# Substitutions in a nanobody against a Corynebacterium DUF7426 protein

The target is a DUF7426 domain-containing protein from Corynebacterium.

Target sequence: MTDFGQLQEHLDSNDVKFTLNGKEYTVDPTAQDVLKFHVHLNSSTEKTAAGQGLATFERVAHLVGSKFDTETGKITGGLLGQLMKDGATFPQLNHIVETIHIKYTSGDDLAKAYFETGSVKKALEKLNNDSQENQETGQTSGETSGDD

Starting nanobody, numbered sequentially along the chain: EVQLVESGGGLVQPGGSLRLSCAASGRTLSNLFSAWYRQAPGKGRELVAGITAGDSIDYADSVKGRFTISRDNAKNTLYLQMNSLRPEDTAVYYCVAVGPPTRNGLPTSFKSVRYWGQGTLVTVSS

A model of the two together, with the target as the first chain:
């Protein structure tokens, strides 16, 4: 018999929280929904930019408890349904969708940077500046190695 | 875990062109933030261009209009087309993917880990 004891409580949180127009929104995807997200992500065969964008939107909708009808474009329920009821514009909705997708594909630091800056360029620059704070010098030998 | 291997660097005259490639294995680049960074002698690493999983693209101001980032999802390969090269573009160019650490193909945390290639040298000189 193997007894591992109590699972440590320091495991990362799945939850997503943000504010839009003074209102706070939260969602805590279930373990099942997170697993479905990764299964869909890893099995995707979409090759076009437009198809990738639609697949991204669909994956996040389902992750956050929304239903997305890809034939009609109708979104109901969950986080995205509530955002639409509250009057979120399409650019706002799309930015939130992309931010959540980045959390689950590239991690919290990049997702937060993307959410706060509103642009791919600024998010990547913020990520680069954090790396340079830890390795600041023009003389580091690691710039030709992938392990550094 | 992702492994990134750059190629296509070399010596080129000012005004010339090069195409860099970054072949990825272990993970699918179309599902990650991917970028090209460069490091000139005596300087820090700087962003050149980035592309999201959703195909949003952006460039450093110094290369905008001259460089084009792209991704071939079927080959799991990231590209950088560099045109109108200048001596100031001389650097080691690194392929970067940003994603959480994985175990058995699934994320183990939400930490944004940068995975770097070994770099490929581009020299622009007469």
């Amino acid at each position: 018999m193997t007894d591992f004891g109590q699972l440590q409580e320091h495991l990362d949180s799945n939850d997503v929280k943000f504010t839009l127009n003074g209102k706070e929104y939260t969602v805590d995807p279930t373990a099942q929904d997170v697993l479905k997200f990764h299964v869909h992500l890893n099995s995707s065969t979409e090759k076009t930019a437009a198809g990738q964008g639609l697949a991204t939107f669909e994956r996040v909708a389902h992750l956050v408890g929304s239903k997305f009808d890809t034939e009609t474009g109708k979104i109901t329920g969950g986080l995205l349904g509530q955002l639409m009821k509250d009057g979120a514009t399409f650019p706002q909705l799309n930015h939130i969708v992309e931010t959540i997708h980045i959390k689950y594909t590239s991690g919290d630091d990049l997702a937060k940077a993307y959410f706060e800056t509103g642009s791919v360029k600024k998010a990547l620059e913020k990520l680069n500046n954090d790396s340079q704070e830890n390795q600041e010098t023009g003389q580091t030998s690691g710039e030709t190695s992938g392990d550094d | 875990e992702v492994q990134l291997v750059e190629s296509g660097g070399g010596l080129v005259q000012p005004g010339g062109s090069l195409r860099l490639s970054c072949a990825a294995s272990g993970r699918t680049l179309s599902n990650l933030f991917s970028a090209w960074y460069r490091q000139a002698p005596g300087k820090g690493r700087e962003l050149v261009a980035g592309i999201t999983a959703g195909d949003s693209i952006d460039y450093a101001d110094s290369v905008k209009g001259r460089f084009t980032i792209s991704r071939d999802n079927a080959k799991n390969t990231l590209y950088l087309q560099m045109n109108s090269l200048r001596p100031e573009d001389t650097a080691v160019y690194y392929c970067v993917a940003v994603g959480p650490p994985t175990r058995n193909g699934l994320p183990t945390s939400f930490k944004s880990v940068r995975y770097w290639g070994q770099g490929t040298l581009v020299t622009v000189s007469s």

All structures and binding outcomes here are computational predictions, and none has been measured.

## 1. Aspartate 58 to asparagine

Changing the binder's aspartate 58 to asparagine, in CDR2, is predicted to be deleterious. Both side chains lie against target Val120 and Lys121 and hydrogen-bond to the Lys121 backbone. Since these contacts survive, the penalty may come from removing a negative charge beside the lysine, although contacts elsewhere are also lost, including a hydrogen bond from binder Tyr37 to target Leu124.

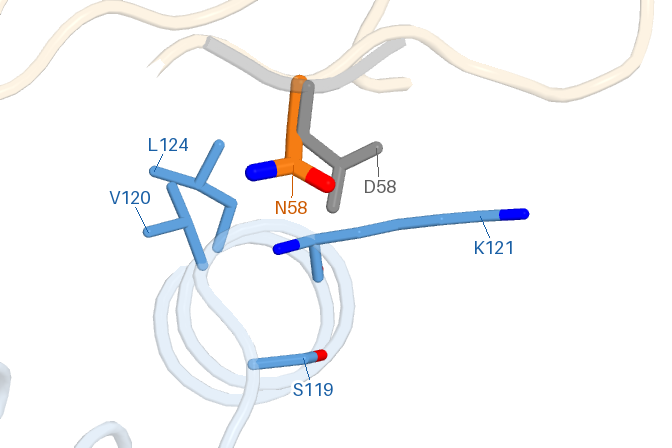
Aspartate 58 (gray) to asparagine (orange), with target Ser119, Val120, Lys121 and Leu124 in blue. Each close-up shows one of several predicted models, with close polar atoms joined by dashes; only those that persist from model to model count as bonds in the text.

## 2. Aspartate 58 to tyrosine, lysine 111 to glutamine

Pairing aspartate 58 to tyrosine with lysine 111 to glutamine, in CDR3, is inferior by the score. Tyrosine still touches target Val120 and Lys121 but gives up both the charge and the backbone hydrogen bond. Either residue at 111 only grazes the target. The effects cannot be separated, but both variants at 58 fit a preference for aspartate, which stays.

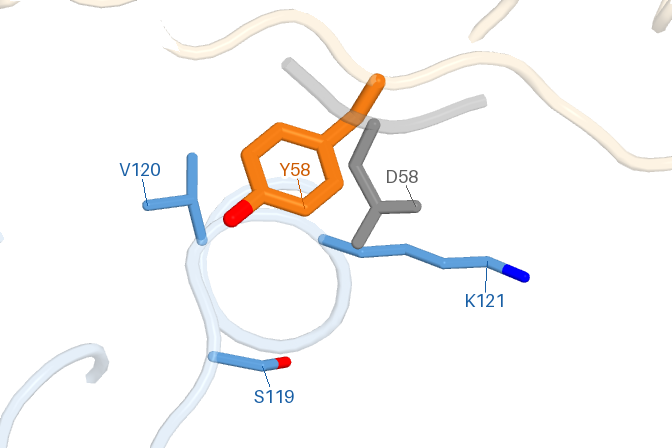
Aspartate 58 to tyrosine, beside target Ser119, Val120 and Lys121.

## 3. Glycine 54 to leucine

Glycine 54 to leucine, in CDR2, comes out ahead in the prediction and is carried forward. Glycine scarcely reaches target Thr56 and Glu98, whereas leucine rests against both and against Gly53, probably filling unused space on this helical surface. The binder also shifts: its Ser56 gains a hydrogen bond to target Glu98, and its Asn31 backbone one to target Thr105, while framework contacts with target Asn128 lapse.

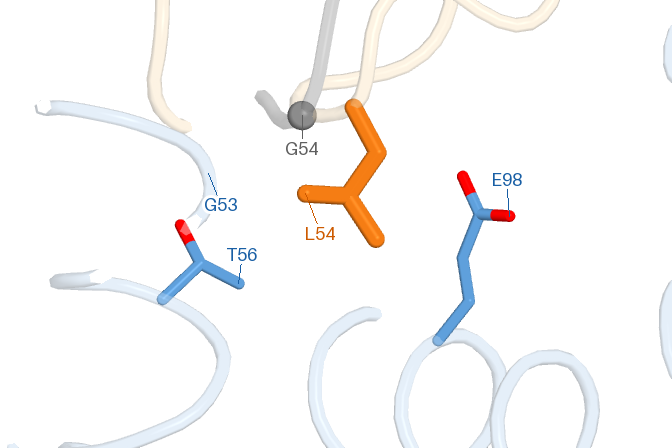
Glycine 54 to leucine, with target Gly53, Thr56 and Glu98.

## 4. Glycine 99 to glutamate

In CDR3, glycine 99 to glutamate is predicted to be beneficial, and it joins Leu54 in the best design so far. Neither residue does more than brush target Thr105 and Ser106, so direct contacts do not explain the gain. Replacing a flexible glycine may steady the loop. Elsewhere, binder Leu32 now meets target Thr105, and binder Arg27 hydrogen-bonds to target Asn42.

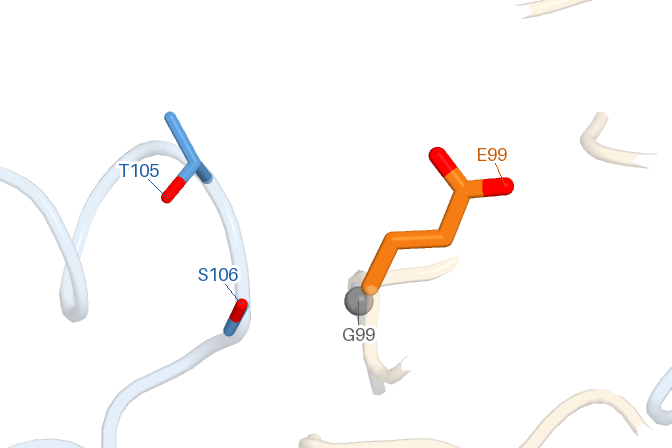
Glycine 99 to glutamate, near target Thr105 and Ser106.

## 5. Serine 112 to arginine

Serine 112 to arginine, in CDR3, falls far behind in the prediction. The serine hydroxyl hydrogen-bonds to the target backbone at Ser106, Gly107, Asp109 and Leu110, around a turn between helices. Arginine loses these bonds and forms salt bridges with target Asp109 and Glu133. The new charge pairs apparently cannot replace a small polar group fitted into the turn.

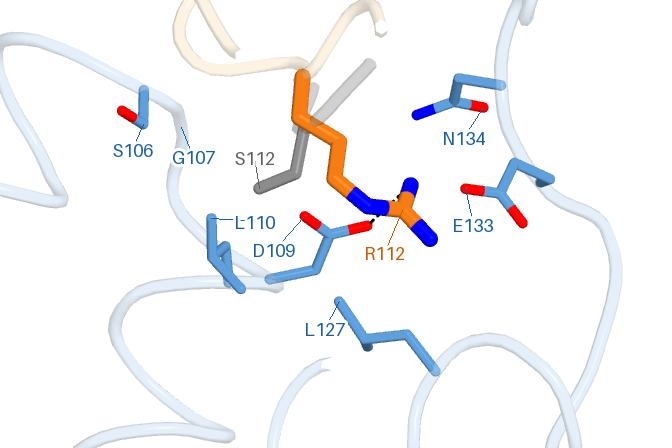
Serine 112 to arginine, with target Ser106, Gly107, Asp109, Leu110, Leu127 and Glu133.

## 6. Aspartate 55 to glycine

Aspartate 55 to glycine is predicted to be neutral and is not adopted. This CDR2 position has only glancing contact, with target Ala49 before and Glu98 afterward, so its side chain seems to contribute little.

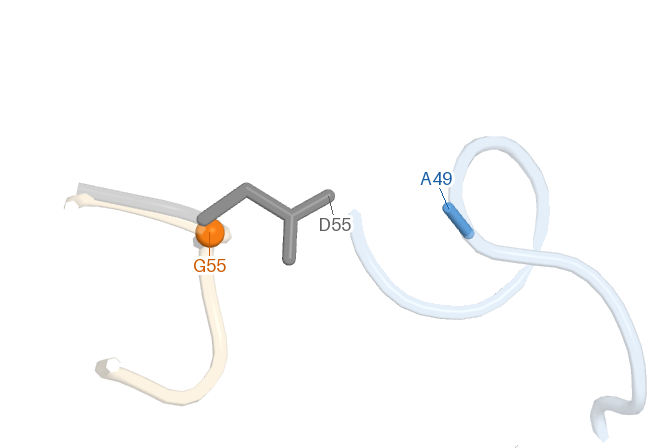
Aspartate 55 to glycine, near target Ala49.

## 7. Proline 101 to leucine, serine 112 to phenylalanine

A CDR3 variant combining proline 101 to leucine with serine 112 to phenylalanine is greatly inferior by the score. Neither residue at 101 makes a lasting target contact. Phenylalanine leans on target Ser106, but the serine's hydrogen bonds vanish and the binder shifts. Their loss is a plausible cause, as with arginine, though removing the proline could also disturb the loop.

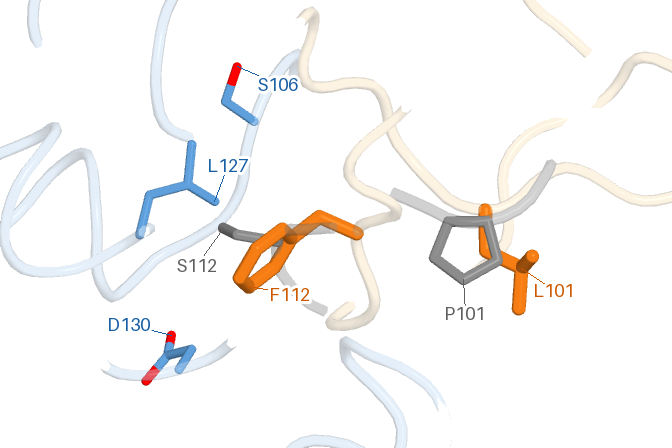
Serine 112 to phenylalanine and proline 101 to leucine, with the old binder overlaid on the new pose beside target Ser106, Leu127 and Asp130.

## 8. Glutamate 99 to threonine

Glutamate 99 to threonine comes out about level with the best design so far, which keeps Glu99. Where glutamate made only faint contact, threonine hydrogen-bonds to the backbone of target Thr105, while binder Arg27 loses its bond to target Asn42. The tie suggests that position 99 does not need a negative charge.

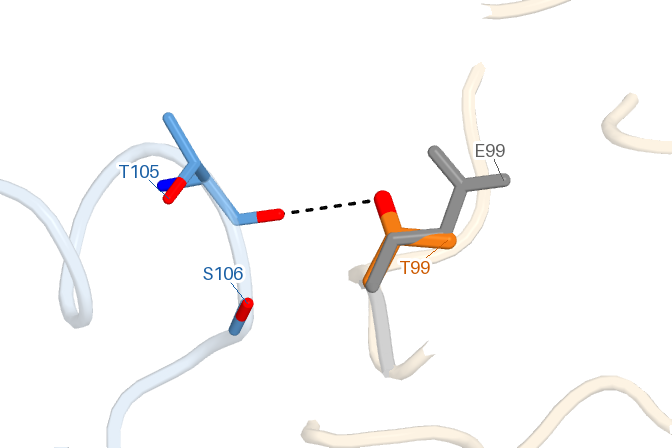
Glutamate 99 to threonine, with target Thr105 and Ser106.

## 9. Serine 112 to threonine

The prediction for serine 112 to threonine is neutral, and serine stays. Threonine preserves hydrogen bonds to the target backbone at Ser106, Asp109 and Leu110, loses the one to Gly107, and touches Leu127. This tolerance supports the inference that the turn calls for a hydroxyl on a short side chain.

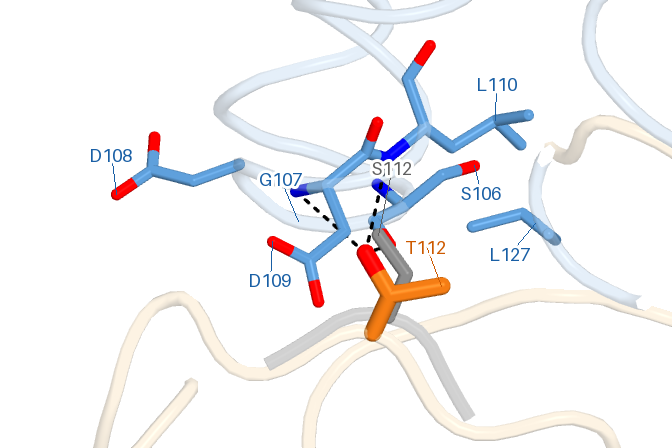
Serine 112 to threonine, with target Ser106 through Leu110 and Leu127.

## 10. Glycine 50 to leucine

Glycine 50 to leucine, in CDR2, is predicted to be strongly deleterious. Glycine lies just within reach of target Val120 and Leu124, and leucine presses against both as well as Lys121. Across the interface, however, binder Arg27 loses its hydrogen bond to target Asn42, and binder Ser30 and Asn31 lose theirs to target Gln52. The added bulk may keep CDR1 from seating, so more local contact need not mean a better overall fit.

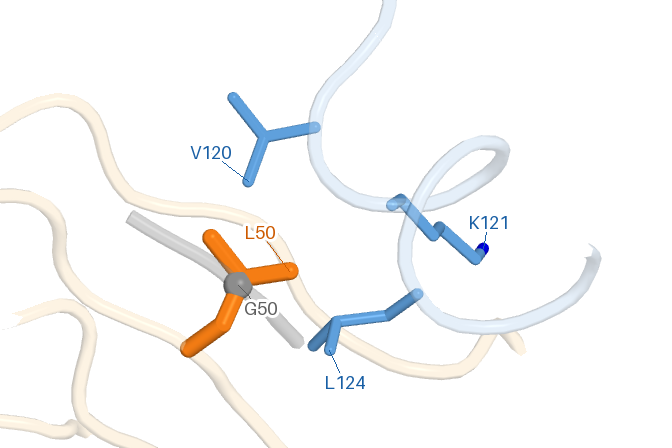
Glycine 50 to leucine, facing target Val120, Lys121 and Leu124.

## 11. Glutamate 99 to leucine, phenylalanine 110 to tyrosine

Together, glutamate 99 to leucine and phenylalanine 110 to tyrosine, both in CDR3, leave the score about unchanged, and neither is kept. Leucine, like glutamate, only skims target Thr105 and Ser106. Tyrosine loses contact with target Ser13 and Lys103 but still meets Tyr104 and Asp108. The main-chain hydrogen bond to target Asp108, which uses no side-chain atoms, persists.

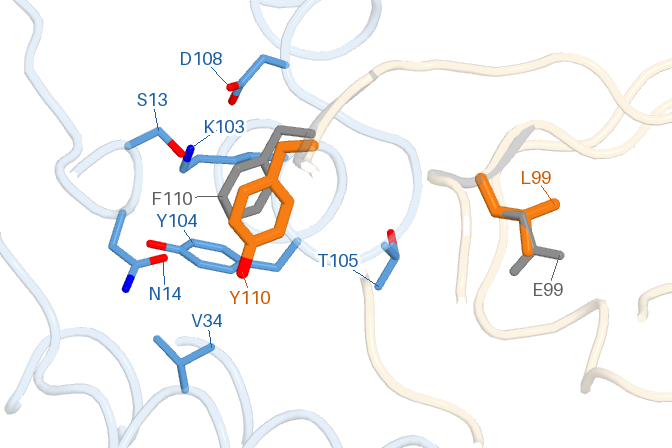
Phenylalanine 110 to tyrosine and glutamate 99 to leucine, with target Ser13, Lys103, Tyr104, Thr105 and Asp108.

## 12. Alanine 53 to isoleucine, serine 112 to tyrosine

With alanine 53 to isoleucine in CDR2 and serine 112 to tyrosine in CDR3, the variant comes out far behind in the prediction. The binder cannot be placed reliably, so its new contacts are unknown. Tyrosine is probably too long to put its hydroxyl where serine's sits. Isoleucine might also crowd target Gln52, Thr56 and His101, which alanine lightly contacts.

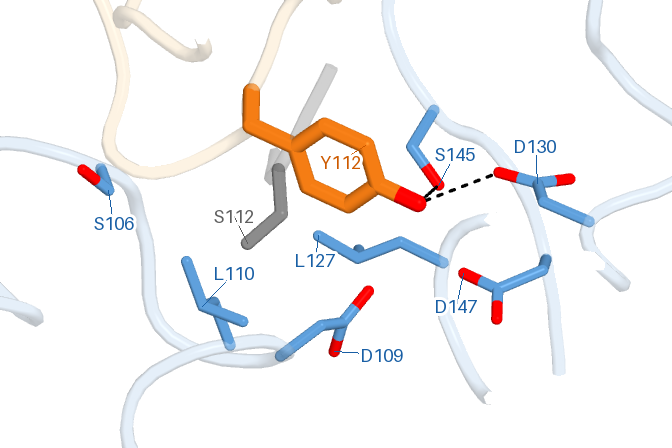
Serine 112 to tyrosine, with target Ser106, Asp109, Leu110 and Leu127.

## 13. Serine 56 to arginine, phenylalanine 110 to methionine

Serine 56 to arginine, combined with phenylalanine 110 to methionine, is predicted to be neutral and is not carried forward. In CDR2, arginine replaces serine's hydrogen bond to target Glu98 with a salt bridge and retains the bond to target Tyr114. Methionine preserves contact with target Lys103, Tyr104 and Asp108, including the main-chain bond. An aromatic ring seems dispensable here, unless the substitutions offset each other.

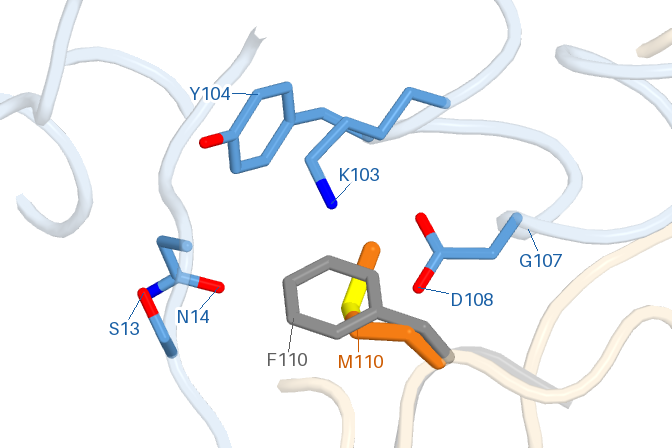
Phenylalanine 110 to methionine, with target Ser13, Lys103, Tyr104 and Asp108.

## 14. Phenylalanine 33 to valine, proline 100 to valine

The variant carrying phenylalanine 33 to valine and proline 100 to valine is superior by the score and becomes the best design so far. In CDR1, Val33 keeps the hydrophobic contacts with target Ile102, Leu110 and Leu124 and the backbone hydrogen bond to Ser106, but no longer reaches target Tyr114 or Val120.

In CDR3, Val100 touches target Ser106 as proline did, and adds contact and a main-chain hydrogen bond with target Thr105. Proline lacks an amide hydrogen and restricts the backbone, so its removal may permit this pairing. Neither substitution is tested alone, so the gain belongs to the pair.

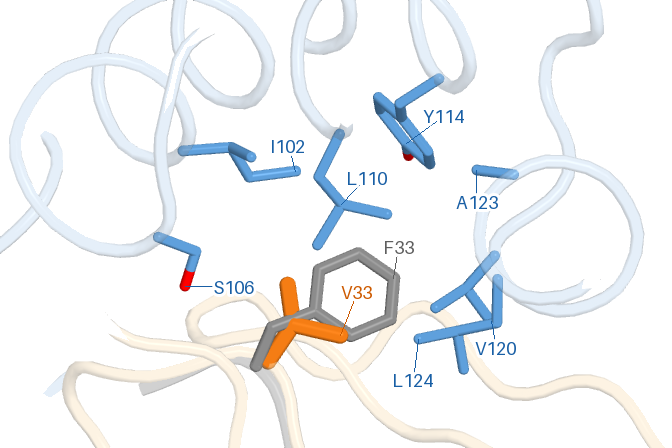
Phenylalanine 33 to valine, with target Ile102, Ser106, Leu110, Tyr114, Val120 and Leu124.

## 15. Arginine 114 to tyrosine

Changing the binder's arginine 114 to tyrosine, in CDR3, makes little difference to the prediction, and arginine remains. Both side chains lie against target Leu127, and tyrosine also reaches Leu124. Binder Val98 and Ser112 lose their own contacts with Leu127, so the ring may simply redistribute the packing.

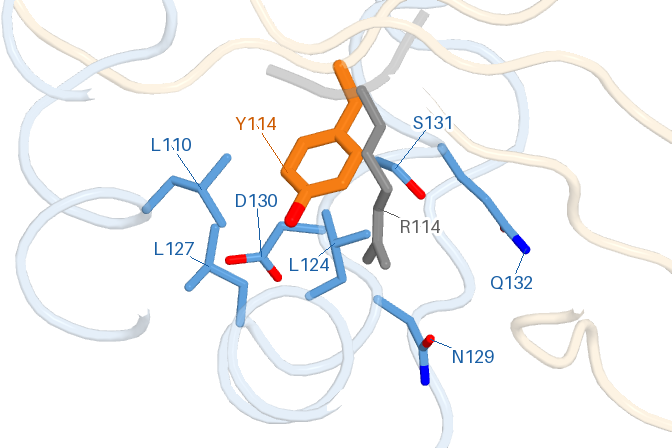
Arginine 114 to tyrosine, with target Leu110, Leu124, Leu127 and Ser131.

## What the predictions favor

The best design overall is variant 14, which is far superior to the start by the score. It carries phenylalanine 33 to valine, glycine 54 to leucine, glycine 99 to glutamate and proline 100 to valine.

Final sequence: EVQLVESGGGLVQPGGSLRLSCAASGRTLSNLVSAWYRQAPGKGRELVAGITALDSIDYADSVKGRFTISRDNAKNTLYLQMNSLRPEDTAVYYCVAVEVPTRNGLPTSFKSVRYWGQGTLVTVSS

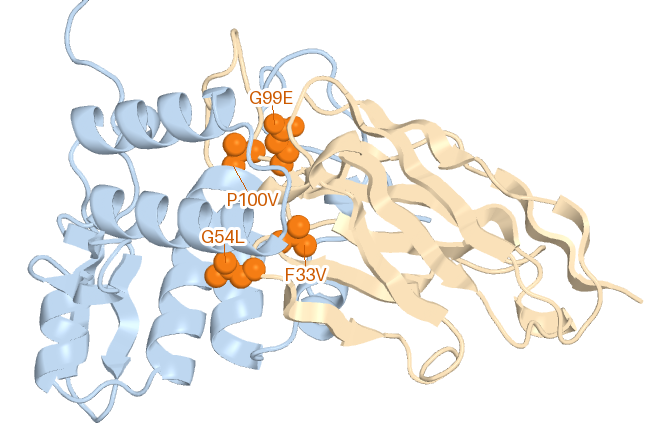
The final complex, with the target pale blue, the binder pale orange and the side chains that differ from the start as orange spheres.

In the confidently modelled interface, the binder grips the target's Thr105 to Leu110 segment through hydrogen bonds involving the backbone of one or both partners. Here the predictions favor serine or threonine at binder position 112 and, as a pair, valines at 33 and 100. Binder Val33, Leu47 and Val98 cover the adjoining hydrophobic surface of target Ile102, Leu110, Leu124 and Leu127. In CDR2, the preferred residues are leucine at 54, against target Gly53, Thr56 and Glu98, and aspartate at 58, beside target Lys121.

Binder position 99 appears to benefit from having a side chain, with little preference among those tried, and positions 55, 56, 110 and 114 tolerate the tested variants. The predictions weigh against removing the carboxylate at 58, and most heavily against bulk at 50 or a large side chain in place of the small hydroxyl at 112.